The binder covered a mostly helical surface of integration host factor subunit alpha from Bacteroidota, where a small hydrophobic patch lay between charged and polar side chains. It was a nanobody, numbered here sequentially along the chain. Nothing was made or tested at the bench; all structures and binding effects were predicted.

Target sequence: MEQLLMIILTNHIMNNKQFLAELSKRCNLSVTETEKNAEALINVMESIWHDGDSVNLSGFGLLGVRKKKERVSVSPSTGVKMLVPPKLVLTYKPSPVLKEKVNTKNYGEEV

Starting nanobody: DVQLQASGGGSVQAGGSLRLSCVASQNISSTTVMGWYRQVPGSQRERVALIANDITIYAGSVEGRFTISRDNAKNSIYLQMNNLKPEDSAVYYCRAYSRGDYWGQGTQVTVSS

Backbone model:
Amino acid sequence: MEQLLMIILTNHIMNNKQFLAELSKRCNLSVTETEKNAEALINVMESIWHDGDSVNLSGFGLLGVRKKKERVSVSPSTGVKMLVPPKLVLTYKPSPVLKEKVNTKNYGEEV
Amino acid sequence: DVQLQASGGGSVQAGGSLRLSCVASQNISSTTVMGWYRQVPGSQRERVALIANDITIYAGSVEGRFTISRDNAKNSIYLQMNNLKPEDSAVYYCRAYSRGDYWGQGTQVTVSS
Repeated sequence: MEQLLMIILTNHIMNNKQFLAELSKRCNLSVTETEKNAEALINVMESIWHDGDSVNLSGFGLLGVRKKKERVSVSPSTGVKMLVPPKLVLTYKPSPVLKEKVNTKNYGEEV
Repeated sequence: DVQLQASGGGSVQAGGSLRLSCVASQNISSTTVMGWYRQVPGSQRERVALIANDITIYAGSVEGRFTISRDNAKNSIYLQMNNLKPEDSAVYYCRAYSRGDYWGQGTQVTVSS
């Protein structure tokens, strides 16, 4: 119980406000300017995905879009046929470099 | 609801220049993605240039020849097109993207050899 509770207490999510404050410090920019840059970045990526295109960030991975075609689906439980319209699905394929960095014991340690 | 009016198209000889303008009906946030797209009949629209805050992005085929800019006081973006080629001939559309997706009606650019 105590060890499991410690794992839960150390596994937290950095929310948007906390993340931007940290980014602001590391970039030596005001919080306001940091927020504008982050919003512009997200908006640019959204517009590219809305076009059906993908964004590749070296060392991070492929932030992509895949099209799912229109199809007929049959419910296994009811047998009802439904027309499933085409849609765009957001995808992320991490780069091999990033996968390696996340799994080393040296990640997050200062040199 | 945002309305966009594109203008500045016309006919030029290859190697010439044109400057496109796009005026928005209301104030547009600096983080809104403004941009230019172009379309040749029978083809899909293609992205030419984007601007959001201080970030500019260009299609490879126009990089070094086209420059997108913004004048926030006039609620306008511009596309300076230099060293124009026949393959740049198209209808050019401006776009604003953020909370919504808005398109102008377009302006024709024709480049003759």

The binder's CDR1 and CDR2 lay along target residues K36 to V44, while its CDR3 and framework covered E46 to D53. Each design was compared with the parent sequence, the best found up to that point.

## Design 1

Predicted binding deteriorated after T31K+S98L. In CDR1, T31 had packed against target K36, E39 and A40 and hydrogen-bonded to E39. Lysine formed a salt bridge with E39 but lost K36 and A40, suggesting that fit mattered more than added charge. CDR3 position 98 only grazed the target, before and after.

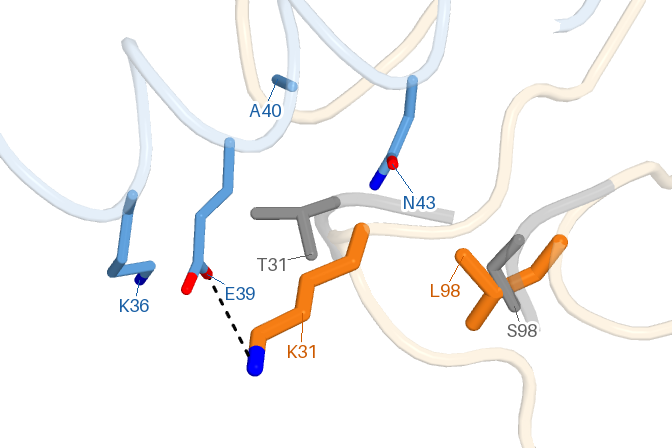
T31K+S98L near target K36, E39, A40 and N43, with old side chains gray, new ones orange and target residues blue. In every panel, a dashed line is a polar contact in that particular model; some don't hold up in repeat predictions, and the text doesn't count them.

## Design 2

Per the model, I55F+I57L probably left affinity about unchanged. Both CDR2 isoleucines had been marginal to the interface. Phenylalanine packed against target N37 and A40 without evident benefit, while L57 brushed target I48 instead of V44.

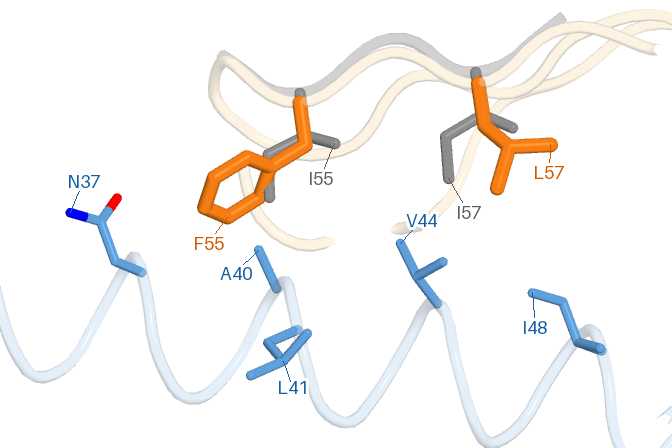
I55F+I57L near target N37, A40, V44 and I48.

## Design 3

The I55M+Y97R variant was a better predicted binder and became the parent sequence. Flexible methionine reached hydrophobic target L41 and V44, and binder I57 settled against V44. In CDR3, arginine kept tyrosine's packing on target E46, S47 and H50 and added a salt bridge to E46. Either mutation could have contributed.

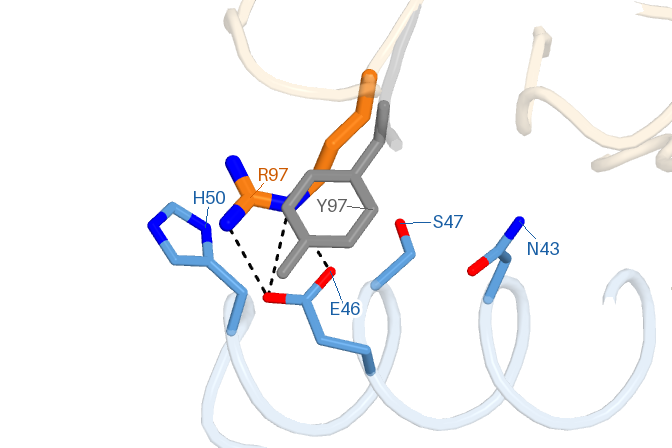
Y97R beside target E46, S47 and H50.

## Design 4

The affinity of S30N+V33L was estimated to be far below the parent's. In CDR1, S30 had skimmed target K36, and V33 had rested on N43, V44 and S47. Leucine may have crowded that site, but the variant could not be placed reliably on the target.

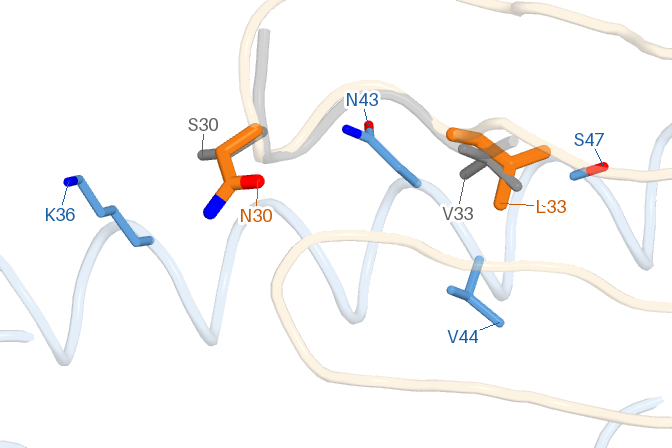
S30N+V33L near target K36, N43, V44 and S47.

## Design 5

Modelled binding fell sharply after T31F+R97F. The phenylalanines preserved the packing at both positions but could not supply the hydrogen bond to target E39 or the salt bridge to E46. Leaving those carboxylates without partners was a plausible cost. Binder I57 also lost its packing on target V44.

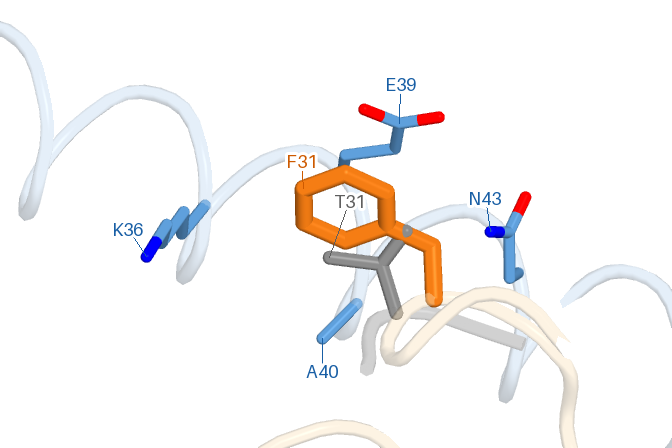
T31F beside target K36, E39 and N43.

## Design 6

According to the model, N53G+M55A probably lowered affinity greatly. Shortening these CDR2 side chains removed N53's hydrogen bond to target N37 and M55's packing on L41 and V44. Neither replacement kept a stable contact.

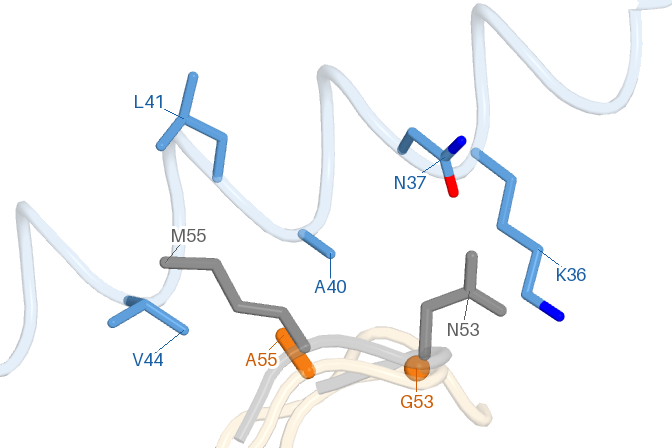
N53G+M55A near target N37, L41 and V44.

## Design 7

The S30W+N53E variant was predicted to be a much worse binder than the parent. Tryptophan found no lasting partner despite its size. Glutamate packed against target K36 but gave up the hydrogen bond to N37, perhaps a poor trade.

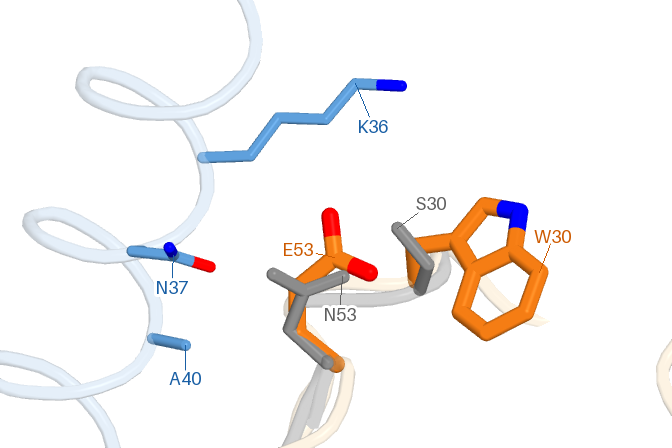
S30W+N53E near target K36 and N37.

## Design 8

The estimated affinity of T31E+D101H was far lower than the parent's. Glutamate put a negative charge beside target E39, likely replacing a hydrogen bond with repulsion. In CDR3, H101 packed on target H50, which aspartate had only grazed in the parent. Binder N53 gained contacts with target K36 and A40, but binder V33 and R97 lost packing around target S47 and H50.

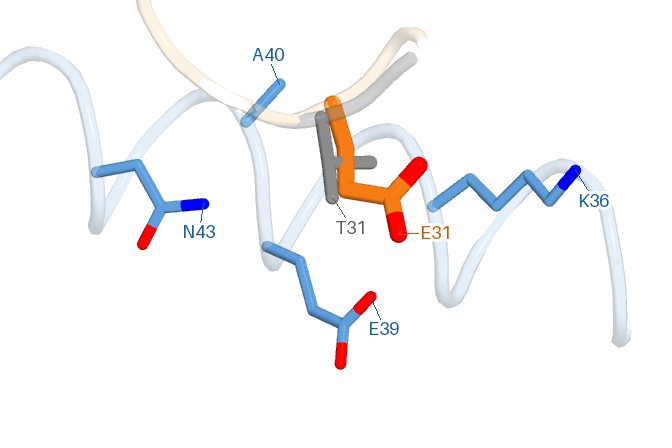
T31E beside target E39, A40 and N43.

## Design 9

Computed binding remained comparable after N53K+R95I, and the parent was retained. Lysine kept the hydrogen bond to target N37 and added a salt bridge to E33. In CDR3, isoleucine lost R95's bonds to target H50 and D51, but binder R97 switched its salt bridge from E46 to D51 and hydrogen-bonded to S47. Gains and losses may have cancelled.

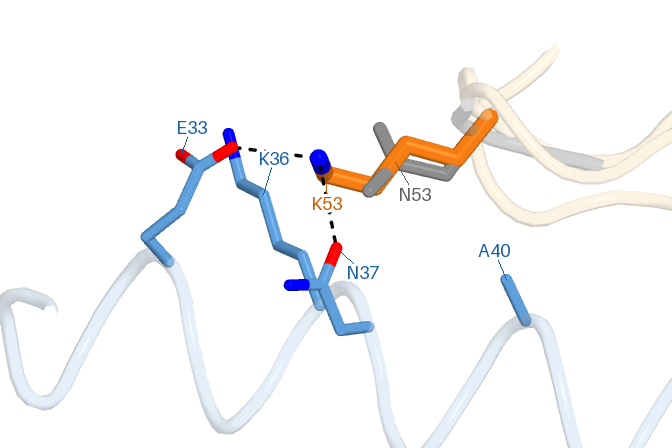
N53K beside target E33, K36 and N37.

## Design 10

Per the model, A52V+M55V probably weakened affinity substantially. In CDR2, V52 added target V44 to alanine's contact with A40. V55, however, was apparently too short to replace methionine on L41 and V44.

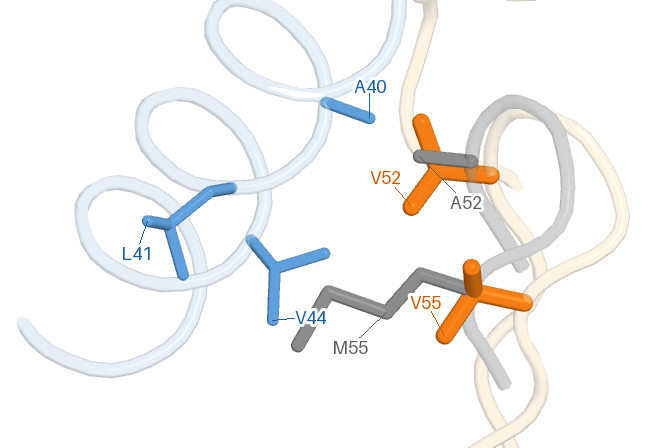
A52V+M55V near target A40, L41 and V44.

## Design 11

The I57V+S98G variant was predicted to bind better and became the parent sequence. Valine only brushed target V44, where isoleucine had packed, and position 98 had no stable contact as either serine or glycine. The contacts did not explain the gain.

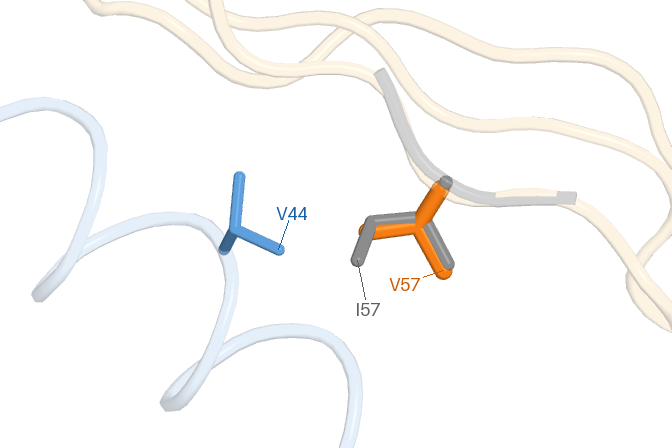
I57V beside target V44.

## Design 12

The affinity of D54S+R97L was estimated to be lower than the parent's. Leucine still packed on target S47 and H50 but lacked arginine's salt bridge to E46 and hydrogen bond to H50, a likely cost. In CDR2, serine merely grazed target N37, where aspartate had made no steady contact.

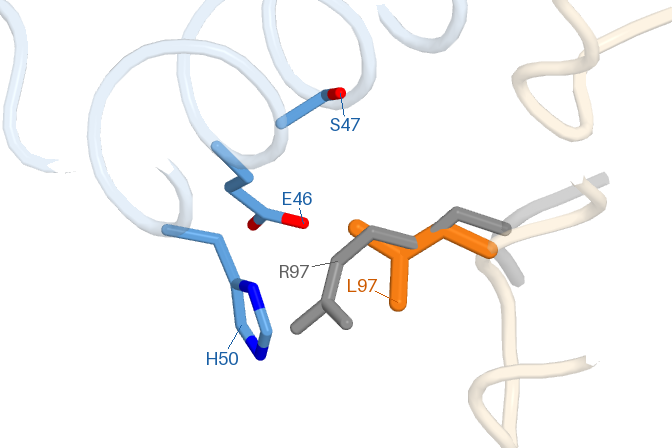
R97L beside target E46, S47 and H50.

## Design 13

Predicted binding deteriorated severely after T31H+R97T. The mutations replaced the binder's partners for target E39 and E46 with a bulkier and a much shorter side chain, respectively. No reliable binding mode emerged, so the new contacts were unknown.

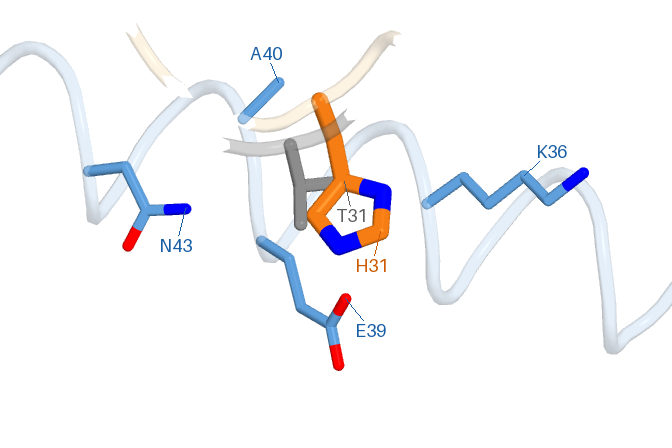
T31H near target K36, E39 and A40.

## Design 14

In the model, A52V+R97Y probably reduced affinity by a wide margin. Tyrosine packed on target E46, S47 and H50 without arginine's polar bonds. V52 again reached target V44, while binder T31, V33 and M55 each lost a packing contact, possibly because the extra bulk shifted the loops.

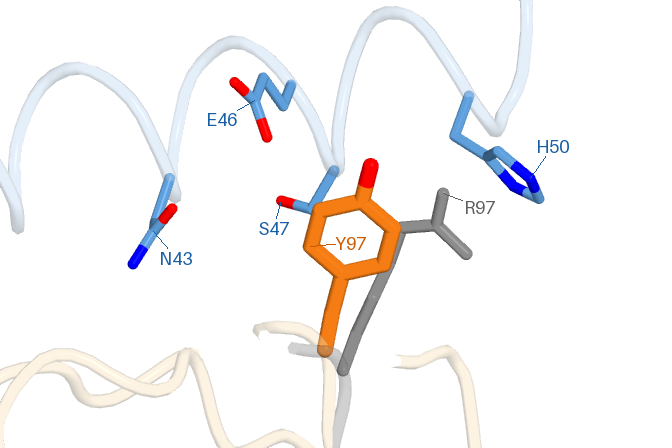
R97Y beside target E46, S47 and H50.

## Design 15

The A52I+N53S variant was a far worse predicted binder than the parent. Isoleucine may have been too large against target A40, and serine too short to reach N37. Without a dependable modelled complex, both ideas remained conjecture.

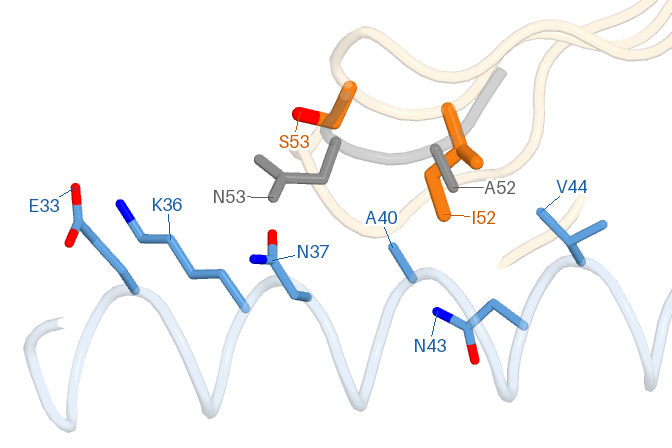
A52I+N53S near target N37, A40 and V44.

## Design 16

The estimated affinity of T31Q+N53Q fell below the parent's. Q31 hydrogen-bonded to the target backbone at K36 and A40 instead of to E39. Q53 lost the bond to target N37 and only skimmed K36 and A40. Polarity alone seemed insufficient without suitable geometry.

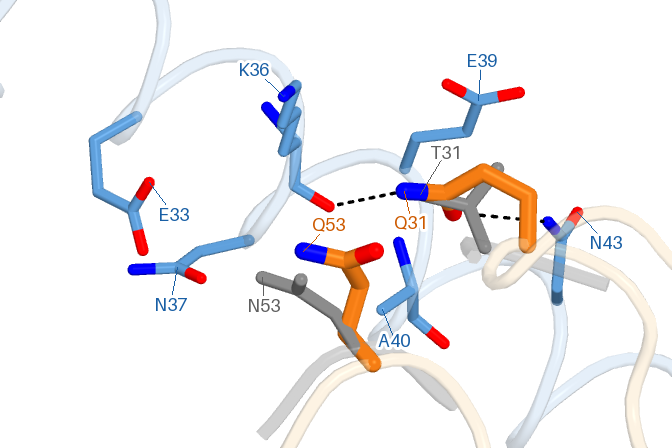
T31Q+N53Q near target K36, N37, E39 and A40.

## Design 17

Modelled binding dropped steeply after L50F+R97Y. Tyrosine hydrogen-bonded to target E46 but offered no countercharge. In CDR2, F50 packed on target V44, which leucine had touched lightly, yet binder V33, A52 and M55 each lost a packing contact. The ring may have displaced them.

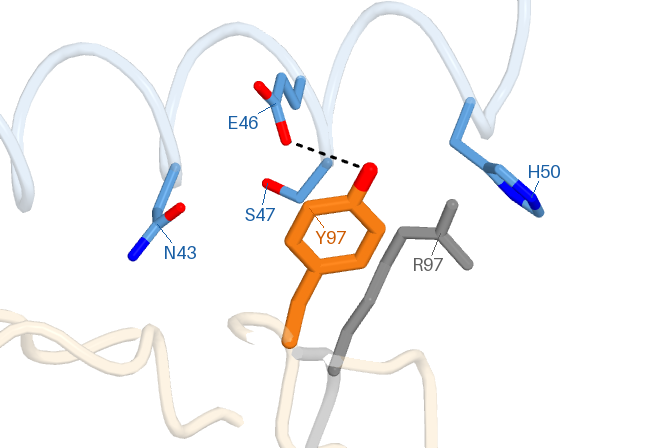
R97Y beside target E46, S47 and H50.

## Design 18

Per the model, T32R+R97S probably cut affinity heavily. Serine only grazed target S47, abandoning E46 and H50, and binder R95 also lost its hydrogen bond to H50. The new CDR1 arginine, like the threonine it replaced, just brushed target N43.

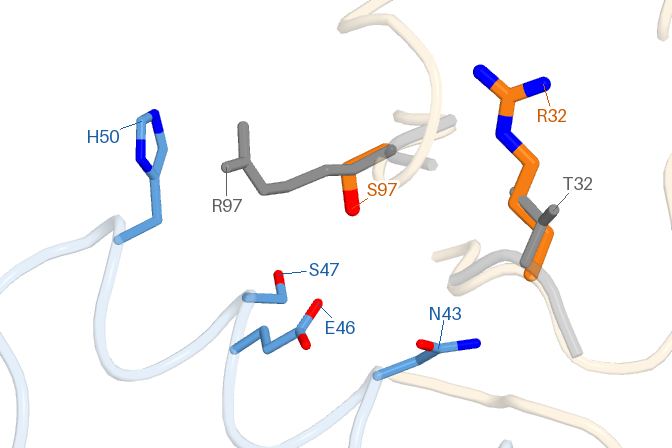
T32R+R97S near target N43, E46, S47 and H50.

## Design 19

The M55I+R97F variant was predicted to be a worse binder than the parent. Isoleucine packed on target A40 and L41 but lost V44. Phenylalanine covered target E46, S47 and H50 without polar bonds, again suggesting that packing could not stand in for arginine.

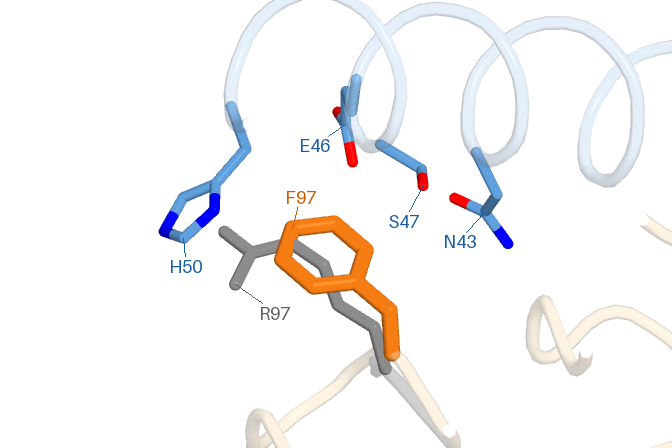
R97F beside target E46, S47 and H50.

## What the target favored

Design 11 was the best overall, carrying I55M+I57V+Y97R+S98G. Its predicted binding was far better than that of the starting nanobody, with moderate confidence in the modelled interface.

Final nanobody: DVQLQASGGGSVQAGGSLRLSCVASQNISSTTVMGWYRQVPGSQRERVALIANDMTVYAGSVEGRFTISRDNAKNSIYLQMNNLKPEDSAVYYCRARGRGDYWGQGTQVTVSS

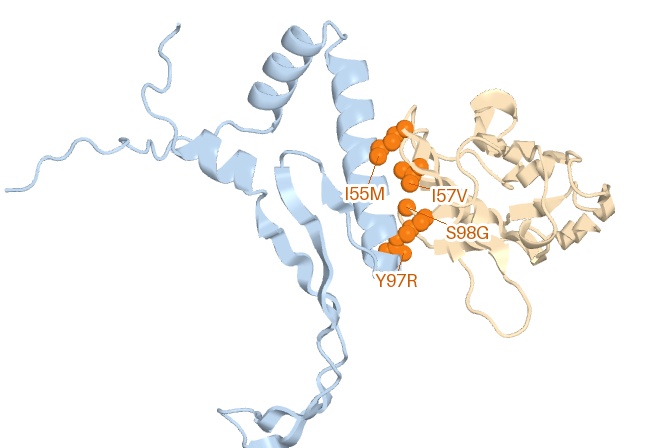
The final complex, with the target pale blue, the binder pale orange and side chains that differ from the start as orange spheres.

Because mutations came in pairs, preferences at single positions were inferences. At one end of the site, the predictions favored a compact hydrogen-bonding residue, T31, against target E39, and a side chain at 53 that could bond to target N37, as asparagine and lysine did. In the middle, they favored small V33 and A52 against target V44 and A40, with the longer, flexible M55 reaching L41 and V44.

At the acidic end, they favored positive charge. Binder R97 paired with target E46 and lay across S47 and H50, while binder R95 engaged H50 and D51, though its loss was tolerated alongside N53K. Framework Y37 bonded to target D51 and framework R47 to D51 and D53, but neither was varied. Smaller residues at binder 57 and 98 were favored together, for unclear reasons.

The predictions argued against larger or acidic residues at 31, extra bulk at 33, 50 or 52, short side chains at 55, and any uncharged replacement for R97.